A site made of an exposed strand edge and a partly oily helical face asks two things of a binder: backbone hydrogen bonds for the strand, and side chains that cover nonpolar surface while accommodating the charges around it. Here that site belonged to the hydrogenase maturation factor HypA from Shewanella, and the binder was an 80-residue miniprotein. All structures and outcomes were computed, and none was tested experimentally.

Target sequence: MHEFSIVQALLDSCEQHARSVGATGISRVSIRIGALSGVEPALLATAFDTFKLDGRCANASLDMEIEPLRLDCNECGYQGEADGHRVLCPKCQSPFTRVIGGEDMLLLQLELTGTDRTEAY

Starting binder: VRINAAEAVGSPGVTGSLPFLMRILRKALRLLEKFRGDPKKFRTFKAALLKFAAFLIEKAKDHPKEHEFAIKAKEYGEAQ

The two are predicted to dock like this:
Amino acid sequence: MHEFSIVQALLDSCEQHARSVGATGISRVSIRIGALSGVEPALLATAFDTFKLDGRCANASLDMEIEPLRLDCNECGYQGEADGHRVLCPKCQSPFTRVIGGEDMLLLQLELTGTDRTEAY
Amino acid sequence: VRINAAEAVGSPGVTGSLPFLMRILRKALRLLEKFRGDPKKFRTFKAALLKFAAFLIEKAKDHPKEHEFAIKAKEYGEAQ
């Protein structure tokens, strides 16, 4: 997983959303980064600040939250956060767990500016 | 106006093609020069560029022209 390609994909998604509603600017981009997504938040933020400059996100802030690794243990029934990035059950130490959260990066919310239309069809 | 999404970003199948990644590497090299007057941003962006170039060296190992370009990009960044 690479921060440059992820940032470009994020910016493309943001542009598509802004275009669909006629917005000329984006002021805030909110994302959730899974602990196992392979994305380094500091590098992602740096790439965003650079790559955003030629589009509607030029003046946007990036809000990031981390989603911890979450497990479902097949042995003891524990469901919850893992101990760091370990896929062992934190309650019984079983390796027979299933990941139920913390693997993806999601676009959560956009704040848009400069819409040309104030009426819905 | 606020839009709530909850859509996955950066699917490996969409953002993993070599032509796309090479375009991003070329863009990153161009943008590095824009920050030469800001030492903090330059250092940070250079670090990210070097990480990305190293990834492309491995990703493109069966594609000679792309592989050579990624190696040169990494060497250029290291010299900066």
């Amino acid at each position: 997983m690479h921060e440059f390609s992820i940032v470009q994909a994020l910016l493309d998604s943001c542009e598509q959303h802004a275009r669909s509603v006629g917005a000329t600017g984006i002021s805030r981009v909110s994302i959730r980064i899974g602990a196992l997504s392979g994305v380094e938040p500091a590098l992602l933020a740096t790439a965003f600040d650079t790559f955003k400059l030629d589009g509607r996100c030029a003046n946007a802030s990036l809000d990031m939250e981390i989603e911890p690794l979450r497990l479902d243990c097949n042995e003891c029934g524990y469901q919850g956060e893992a101990d760091g990035h370990r896929v062992l059950c934190p309650k019984c130490q079983s390796p027979f767990t299933r990941v139920i959260g913390g693997e993806d990066m999601l676009l959560l919310q956009l704040e848009l500016t400069g819409t040309d239309r104030t009426e819905a069809y | 106006v606020r839009i709530n999404a909850a859509e996955a970003v950066g699917s490996p199948g969409v953002t993993g093609s070599l032509p796309f990644l090479m375009r991003i590497l070329r863009k990153a090299l161009r943008l590095l020069e824009k920050f030469r007057g800001d030492p903090k941003k330059f250092r940070t962006f250079k670090a990210a560029l070097l990480k990305f170039a190293a990834f492309l060296i491995e990703k493109a190992k069966d594609h000679p022209k792309e592989h050579e370009f990624a190696i040169k990009a990494k060497e250029y960044g290291e010299a900066q």

## Round 1: Positions 6 and 27

With A6M+K27Y, predicted binding was reduced. Binder K27, in helix 2, had hydrogen-bonded to target Q8, rested against F51 and formed a salt bridge with D54, while the binder's loop residue A6 only grazed target L107. The variant could not be placed reliably. Losing the lysine's charge was a plausible cause, though the edits were not separated.

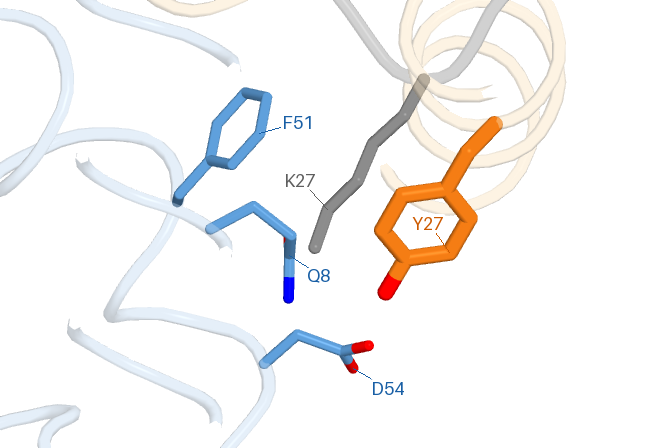
K27Y with target Q8, F51 and D54, showing the old side chain in gray, the new one in orange and target residues in blue. Dashes in these pictures mark polar contacts in a single prediction; only those that persist from model to model count as bonds in the text.

## Round 2: Positions 24 and 27

I24N+K27N also gave weaker predicted binding than the start. In helix 2, binder I24 had lain against target F4, Q8 and F51. Asparagine is a polar substitute beside those aromatic rings, and at position 27 it lacks lysine's reach and charge. Either loss could have mattered, but the modelled complex was too uncertain to tell.

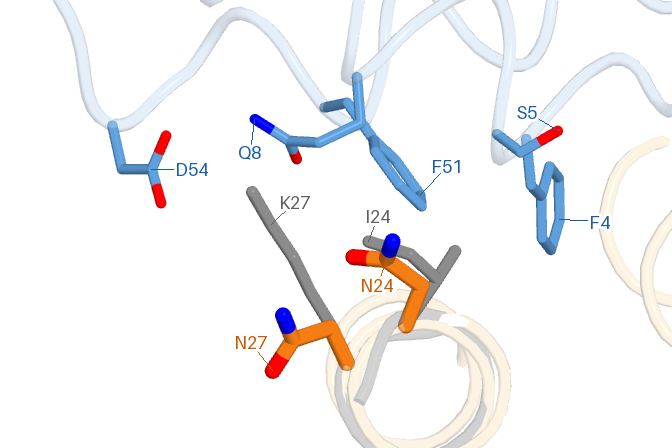
I24N+K27N laid onto the earlier design's pose, with target F4, S5, Q8, F51 and D54.

## Round 3: Positions 44 and 48

T44M+A48P left predicted binding essentially unchanged. In binder helix 3, proline kept alanine's contact with target F4, while methionine touched target T46 more lightly than threonine had. Proline can strain a helix, so opposing effects were possible. The start remained the working design.

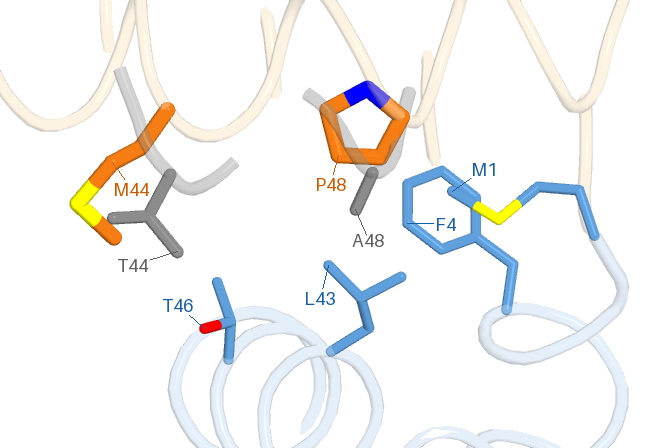
T44M+A48P with target M1, F4, L43 and T46.

## Round 4: Positions 1 and 52

V1Q+F52H was predicted to boost binding greatly. In the binder's first strand, Q1 kept the backbone hydrogen bond to target L112 and added packing against it. In helix 3, binder H52 met target F4 as phenylalanine had. Binder I3 and F20 also gained contacts with target H17 and A9, respectively. A closer fit along the strand may have helped, but neither edit was tried alone. Both entered the working design.

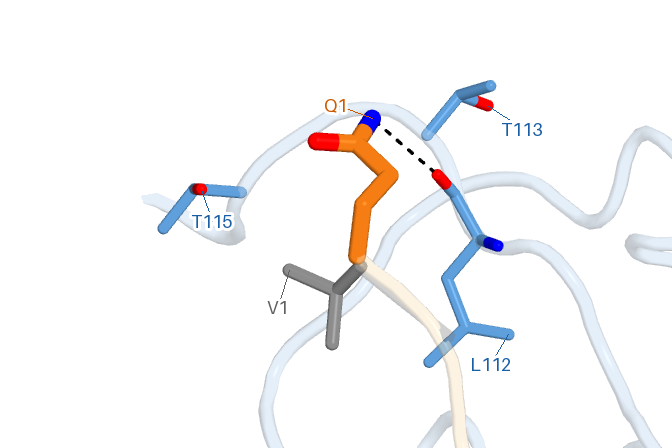
V1Q with target L112, T113 and T115.

## Round 5: Position 10

G10I reduced predicted binding and was dropped. This binder loop position traded a faint contact with target A9 for an equally faint one with M105, which explained little. The loop may have needed a backbone shape that glycine adopts more easily than branched isoleucine.

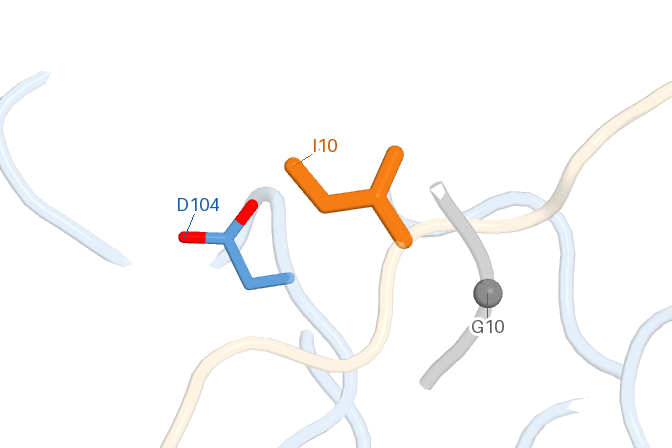
G10I near target D104, with the old binder laid onto the new pose.

## Round 6: Position 31

Predicted binding was much weaker with L31E. Binder L31, in helix 2, had covered target T50 and F51, and the variant had no dependable placement. Glutamate probably put a charge on surface suited to a hydrocarbon, with the target's acidic D54 nearby to repel it.

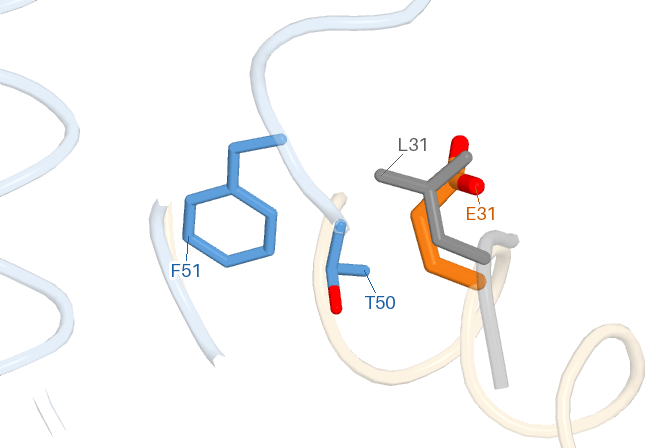
L31E with target T50 and F51.

## Round 7: Positions 5 and 51

After A5N+K51W, predicted binding was about the same. The binder's loop residue N5 retained the backbone bond to target L108 and added a hydrogen bond to H17, but binder E7 lost packing against target H17 and L107. In helix 3, binder K51 had no steady partner in the working design, and tryptophan merely brushed target M1. Gains and losses seemed to cancel, and neither edit was kept.

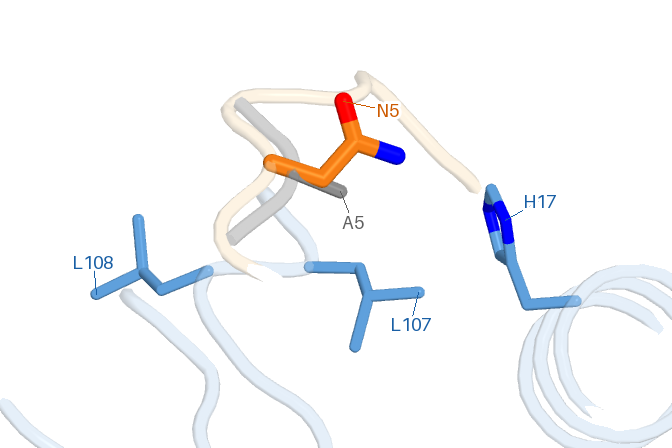
A5N with target H17, L107 and L108.

## Round 8: Position 9

V9W was predicted to diminish binding. The binder's loop residue V9 had nestled among target A9, L10, M105 and L107, with a backbone hydrogen bond to M105. Tryptophan reached further, to target I6, I31, I33 and L106, and bonded to the I6 backbone, but the pairing with M105 disappeared. Its bulk may have pried the loop off the target strand, a cost the extra contacts did not repay.

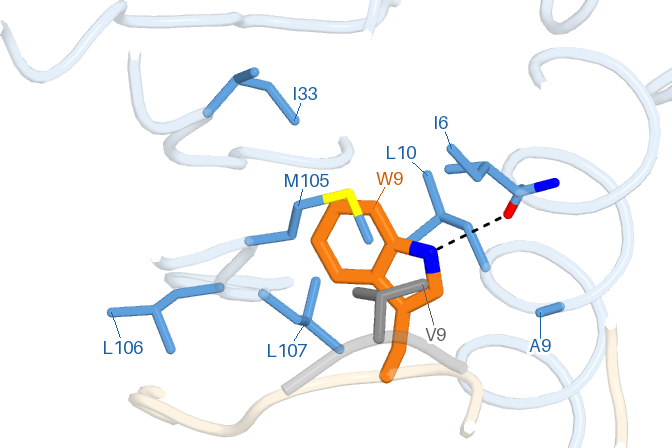
V9W with target I6, A9, L10, I33, M105, L106 and L107.

## Round 9: Position 20

F20L sharply reduced predicted binding. From helix 2, binder F20 had spread its ring across target S5, Q8 and A9, whereas leucine held no lasting contact. Being hydrophobic was apparently insufficient here without the reach and flat face of a ring.

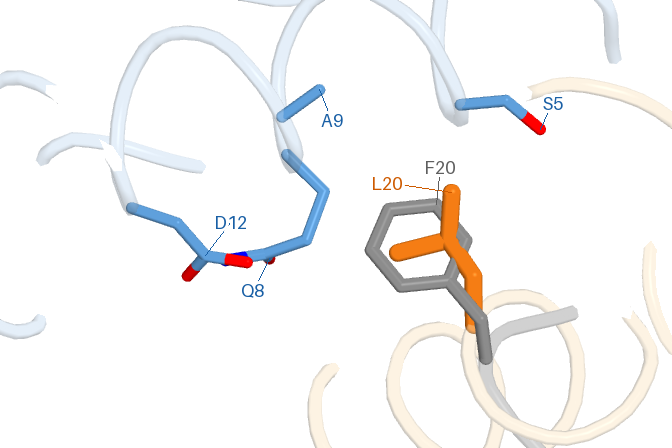
F20L with target S5, Q8, A9 and D12.

## Round 10: Positions 3 and 24

I3V+I24R made predicted binding far weaker. The binder's strand residue I3 had touched target H17, V21 and L112 while pairing with the L110 backbone. Valine shortened that side chain, and arginine brought a charge to the position facing target F4 and F51. The latter was the harsher change chemically, but with paired edits and no trustworthy modelled complex, the cause stayed unresolved.

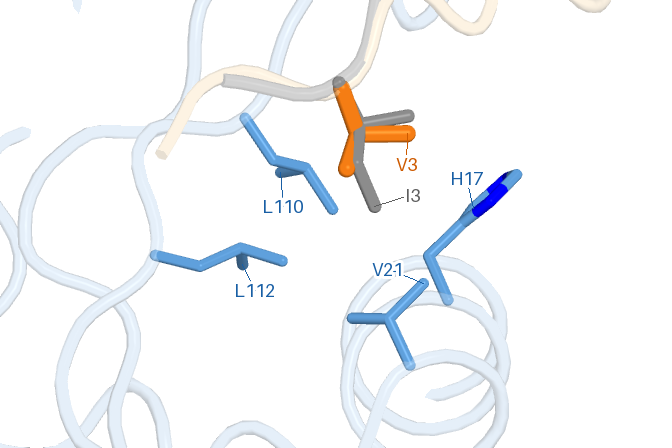
I3V with target H17, V21, L110 and L112.

## Round 11: Position 44

T44M alone greatly improved predicted binding and joined the working design. Binder T44 had only skimmed target L43, while the longer, flexible methionine settled against T50. Helix 2 contacts shifted too: binder L31 and F35 left target T50 and met D54 and L53, respectively. Better nonpolar coverage of this target helix was a likely reason. The same edit had brought no gain in round 3, perhaps because A48P accompanied it or because V1Q+F52H was absent.

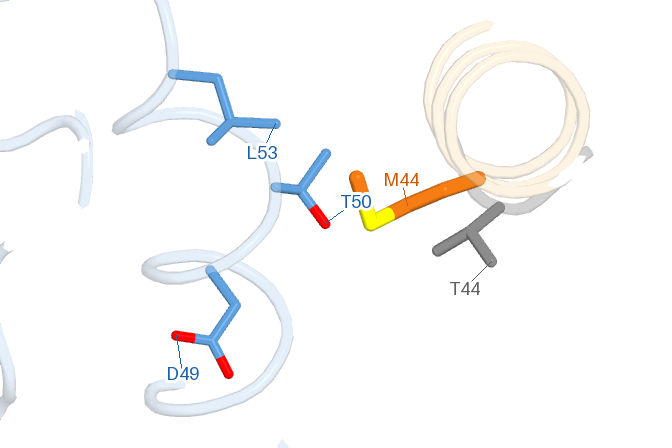
T44M with target D49, T50 and L53, the old binder laid onto the new pose.

## Round 12: Positions 28 and 45

Predicted binding was stronger with A28L+F45I, and both edits were carried forward. In binder helix 2, leucine turned alanine's marginal contact with target F51 into firm packing. In helix 3, isoleucine preserved phenylalanine's contacts with target T50 and L53, and neighboring binder M44 gained target D49. Filling the space beside target F51 may have helped, although A28L was not isolated.

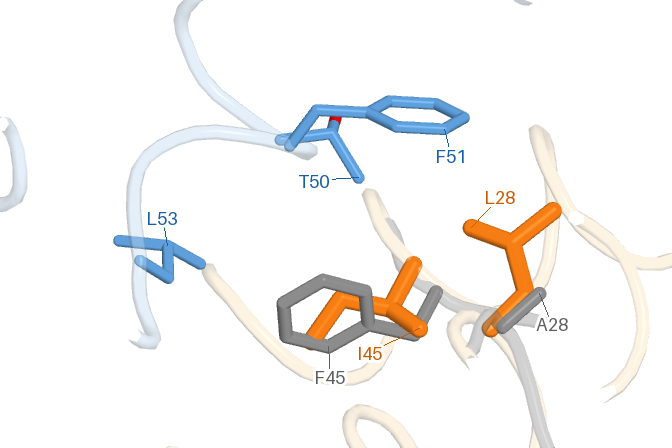
A28L+F45I with target T50, F51 and L53.

## Round 13: Positions 8 and 51

A8K+K51S made no appreciable difference to predicted binding and was not kept. The binder's loop residue A8 had hardly reached target M105 and L106, while lysine formed a salt bridge with D104. Binder K51 by now had a salt bridge to target E3 and contact with F4, both lost with serine. One charge pair may simply have replaced another.

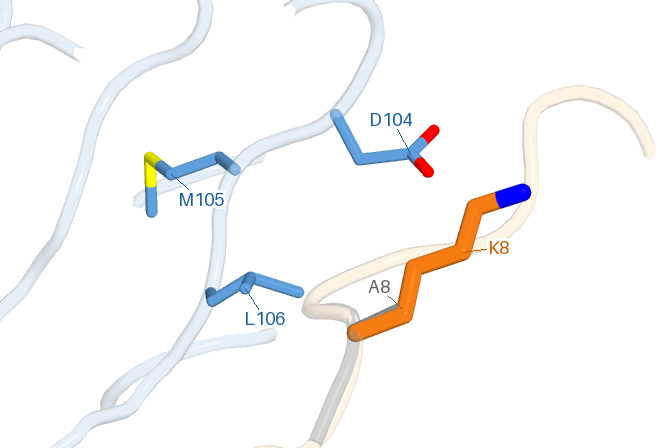
A8K with target D104, M105 and L106.

## Round 14: Positions 8 and 48

With A8K+A48G, predicted binding was reduced. Binder K8 again paired with target D104, but G48 scarcely reached target F4, and binder K51 lost its contact with that ring too. Comparison with round 13 pointed toward the glycine, which removes a packing methyl group and tends to loosen helices.

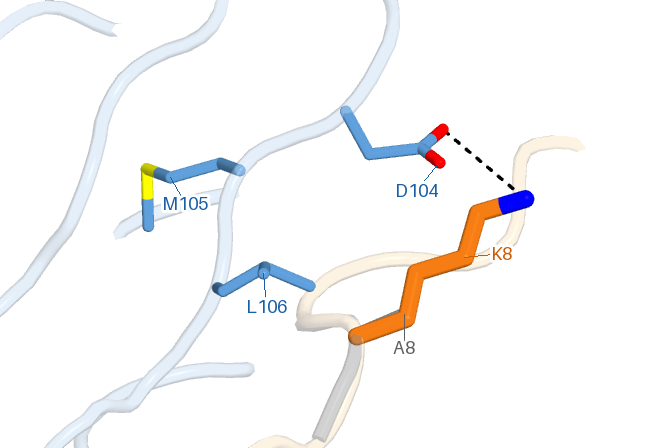
A8K beside target D104, M105 and L106.

## Round 15: Positions 28 and 48

L28M+A48M was predicted to diminish binding. Binder M28 touched target F4 as well as F51, and binder M48 extended beyond target F4 to T46, A47 and T50. However, binder M44 lost target D49 and T50, and binder I45 lost target L53. The larger residue at 48 may have crowded out neighbors that were already well placed.

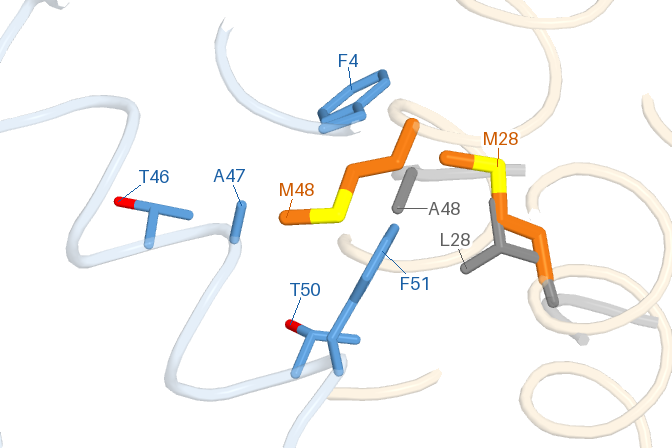
L28M+A48M with target F4, T46, A47, T50 and F51.

## Round 16: Position 20

Predicted binding was effectively unchanged by F20Y. Tyrosine kept the ring against target S5 and Q8, gave up packing with A9, and hydrogen-bonded to the S5 and A9 backbones. Those bonds may only have repaid the cost of taking a hydroxyl out of water. Together with F20L, this suggested that the ring mattered most. The working design kept phenylalanine.

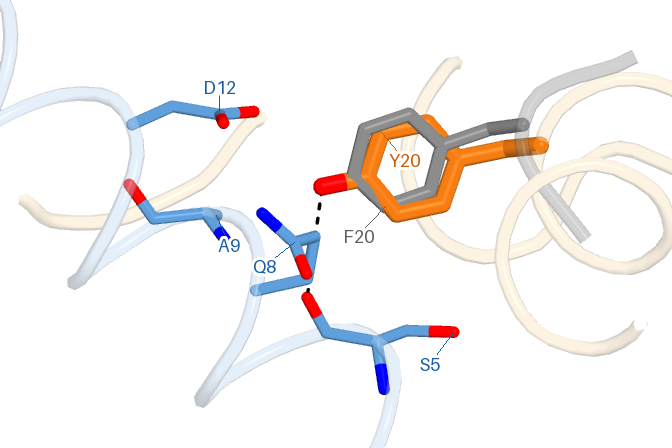
F20Y with target S5, Q8, A9 and D12.

## Round 17: Positions 5 and 7

A5E+E7F left predicted binding about level and was not adopted. In the binder loop, E5 took over E7's hydrogen bond to target H17, while binder F7 lay among target I6, L10, I31 and M105 to L107. The backbone pairing slid along the target strand, with binder Q1 moving from target L112 to L110 and binder I3 from target L110 to L108. The strand edge thus appeared to accept another register about equally well.

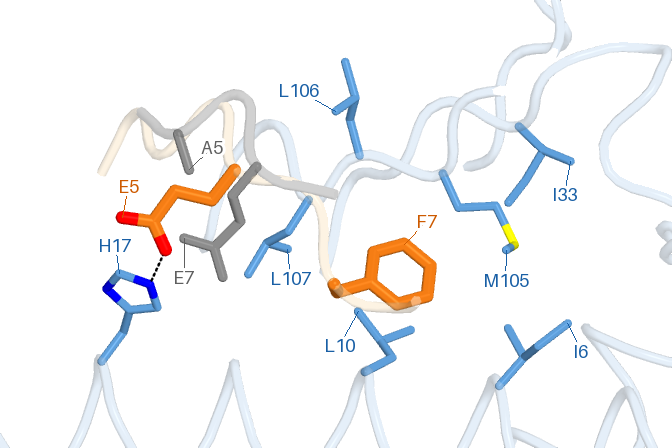
A5E+E7F with target I6, L10, H17, I33 and M105 to L107, the old binder laid onto the new pose.

## The resulting design

The best design overall came from round 12 and carried V1Q+A28L+T44M+F45I+F52H. Its predicted binding was far stronger than the start's, and its interface was modelled with confidence.

Final binder: QRINAAEAVGSPGVTGSLPFLMRILRKLLRLLEKFRGDPKKFRMIKAALLKHAAFLIEKAKDHPKEHEFAIKAKEYGEAQ

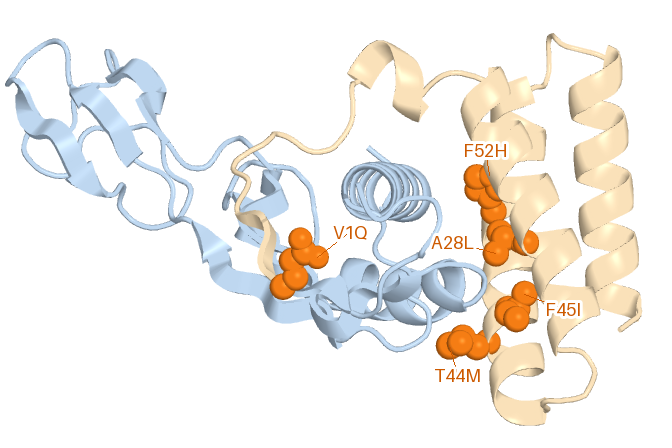
The whole final complex, with the target pale blue, the binder pale orange and side chains that differ from the start as orange spheres.

## What HypA wanted from a binder

Along the target strand from M105 to L112, the predictions favored backbone pairing through binder positions 1, 3, 5 to 7 and 9. The best design had glutamine at 1, isoleucine at 3, compact valine at 9 and glycine at 10.

On the helical face, they favored an aromatic ring at binder position 20 over target S5 and Q8, and methionine at 44 against target D49 and T50. Aliphatic residues at binder positions 24, 28, 31 and 45 covered the area around target F4, F51 and L53, with alanine at 48 and histidine at 52 also meeting F4. Binder K27 supplied a positive charge for target D54. Several of these preferences rested only on paired edits.

The predictions argued against losing the ring at 20, placing an acid at 31 or adding bulk at 9 or 10. Less directly, they disfavored polar residues at 24, replacing the lysine at 27, and glycine or methionine at 48. Added contacts tended to bring no predicted benefit when they displaced existing backbone pairing or a neighbor's packing.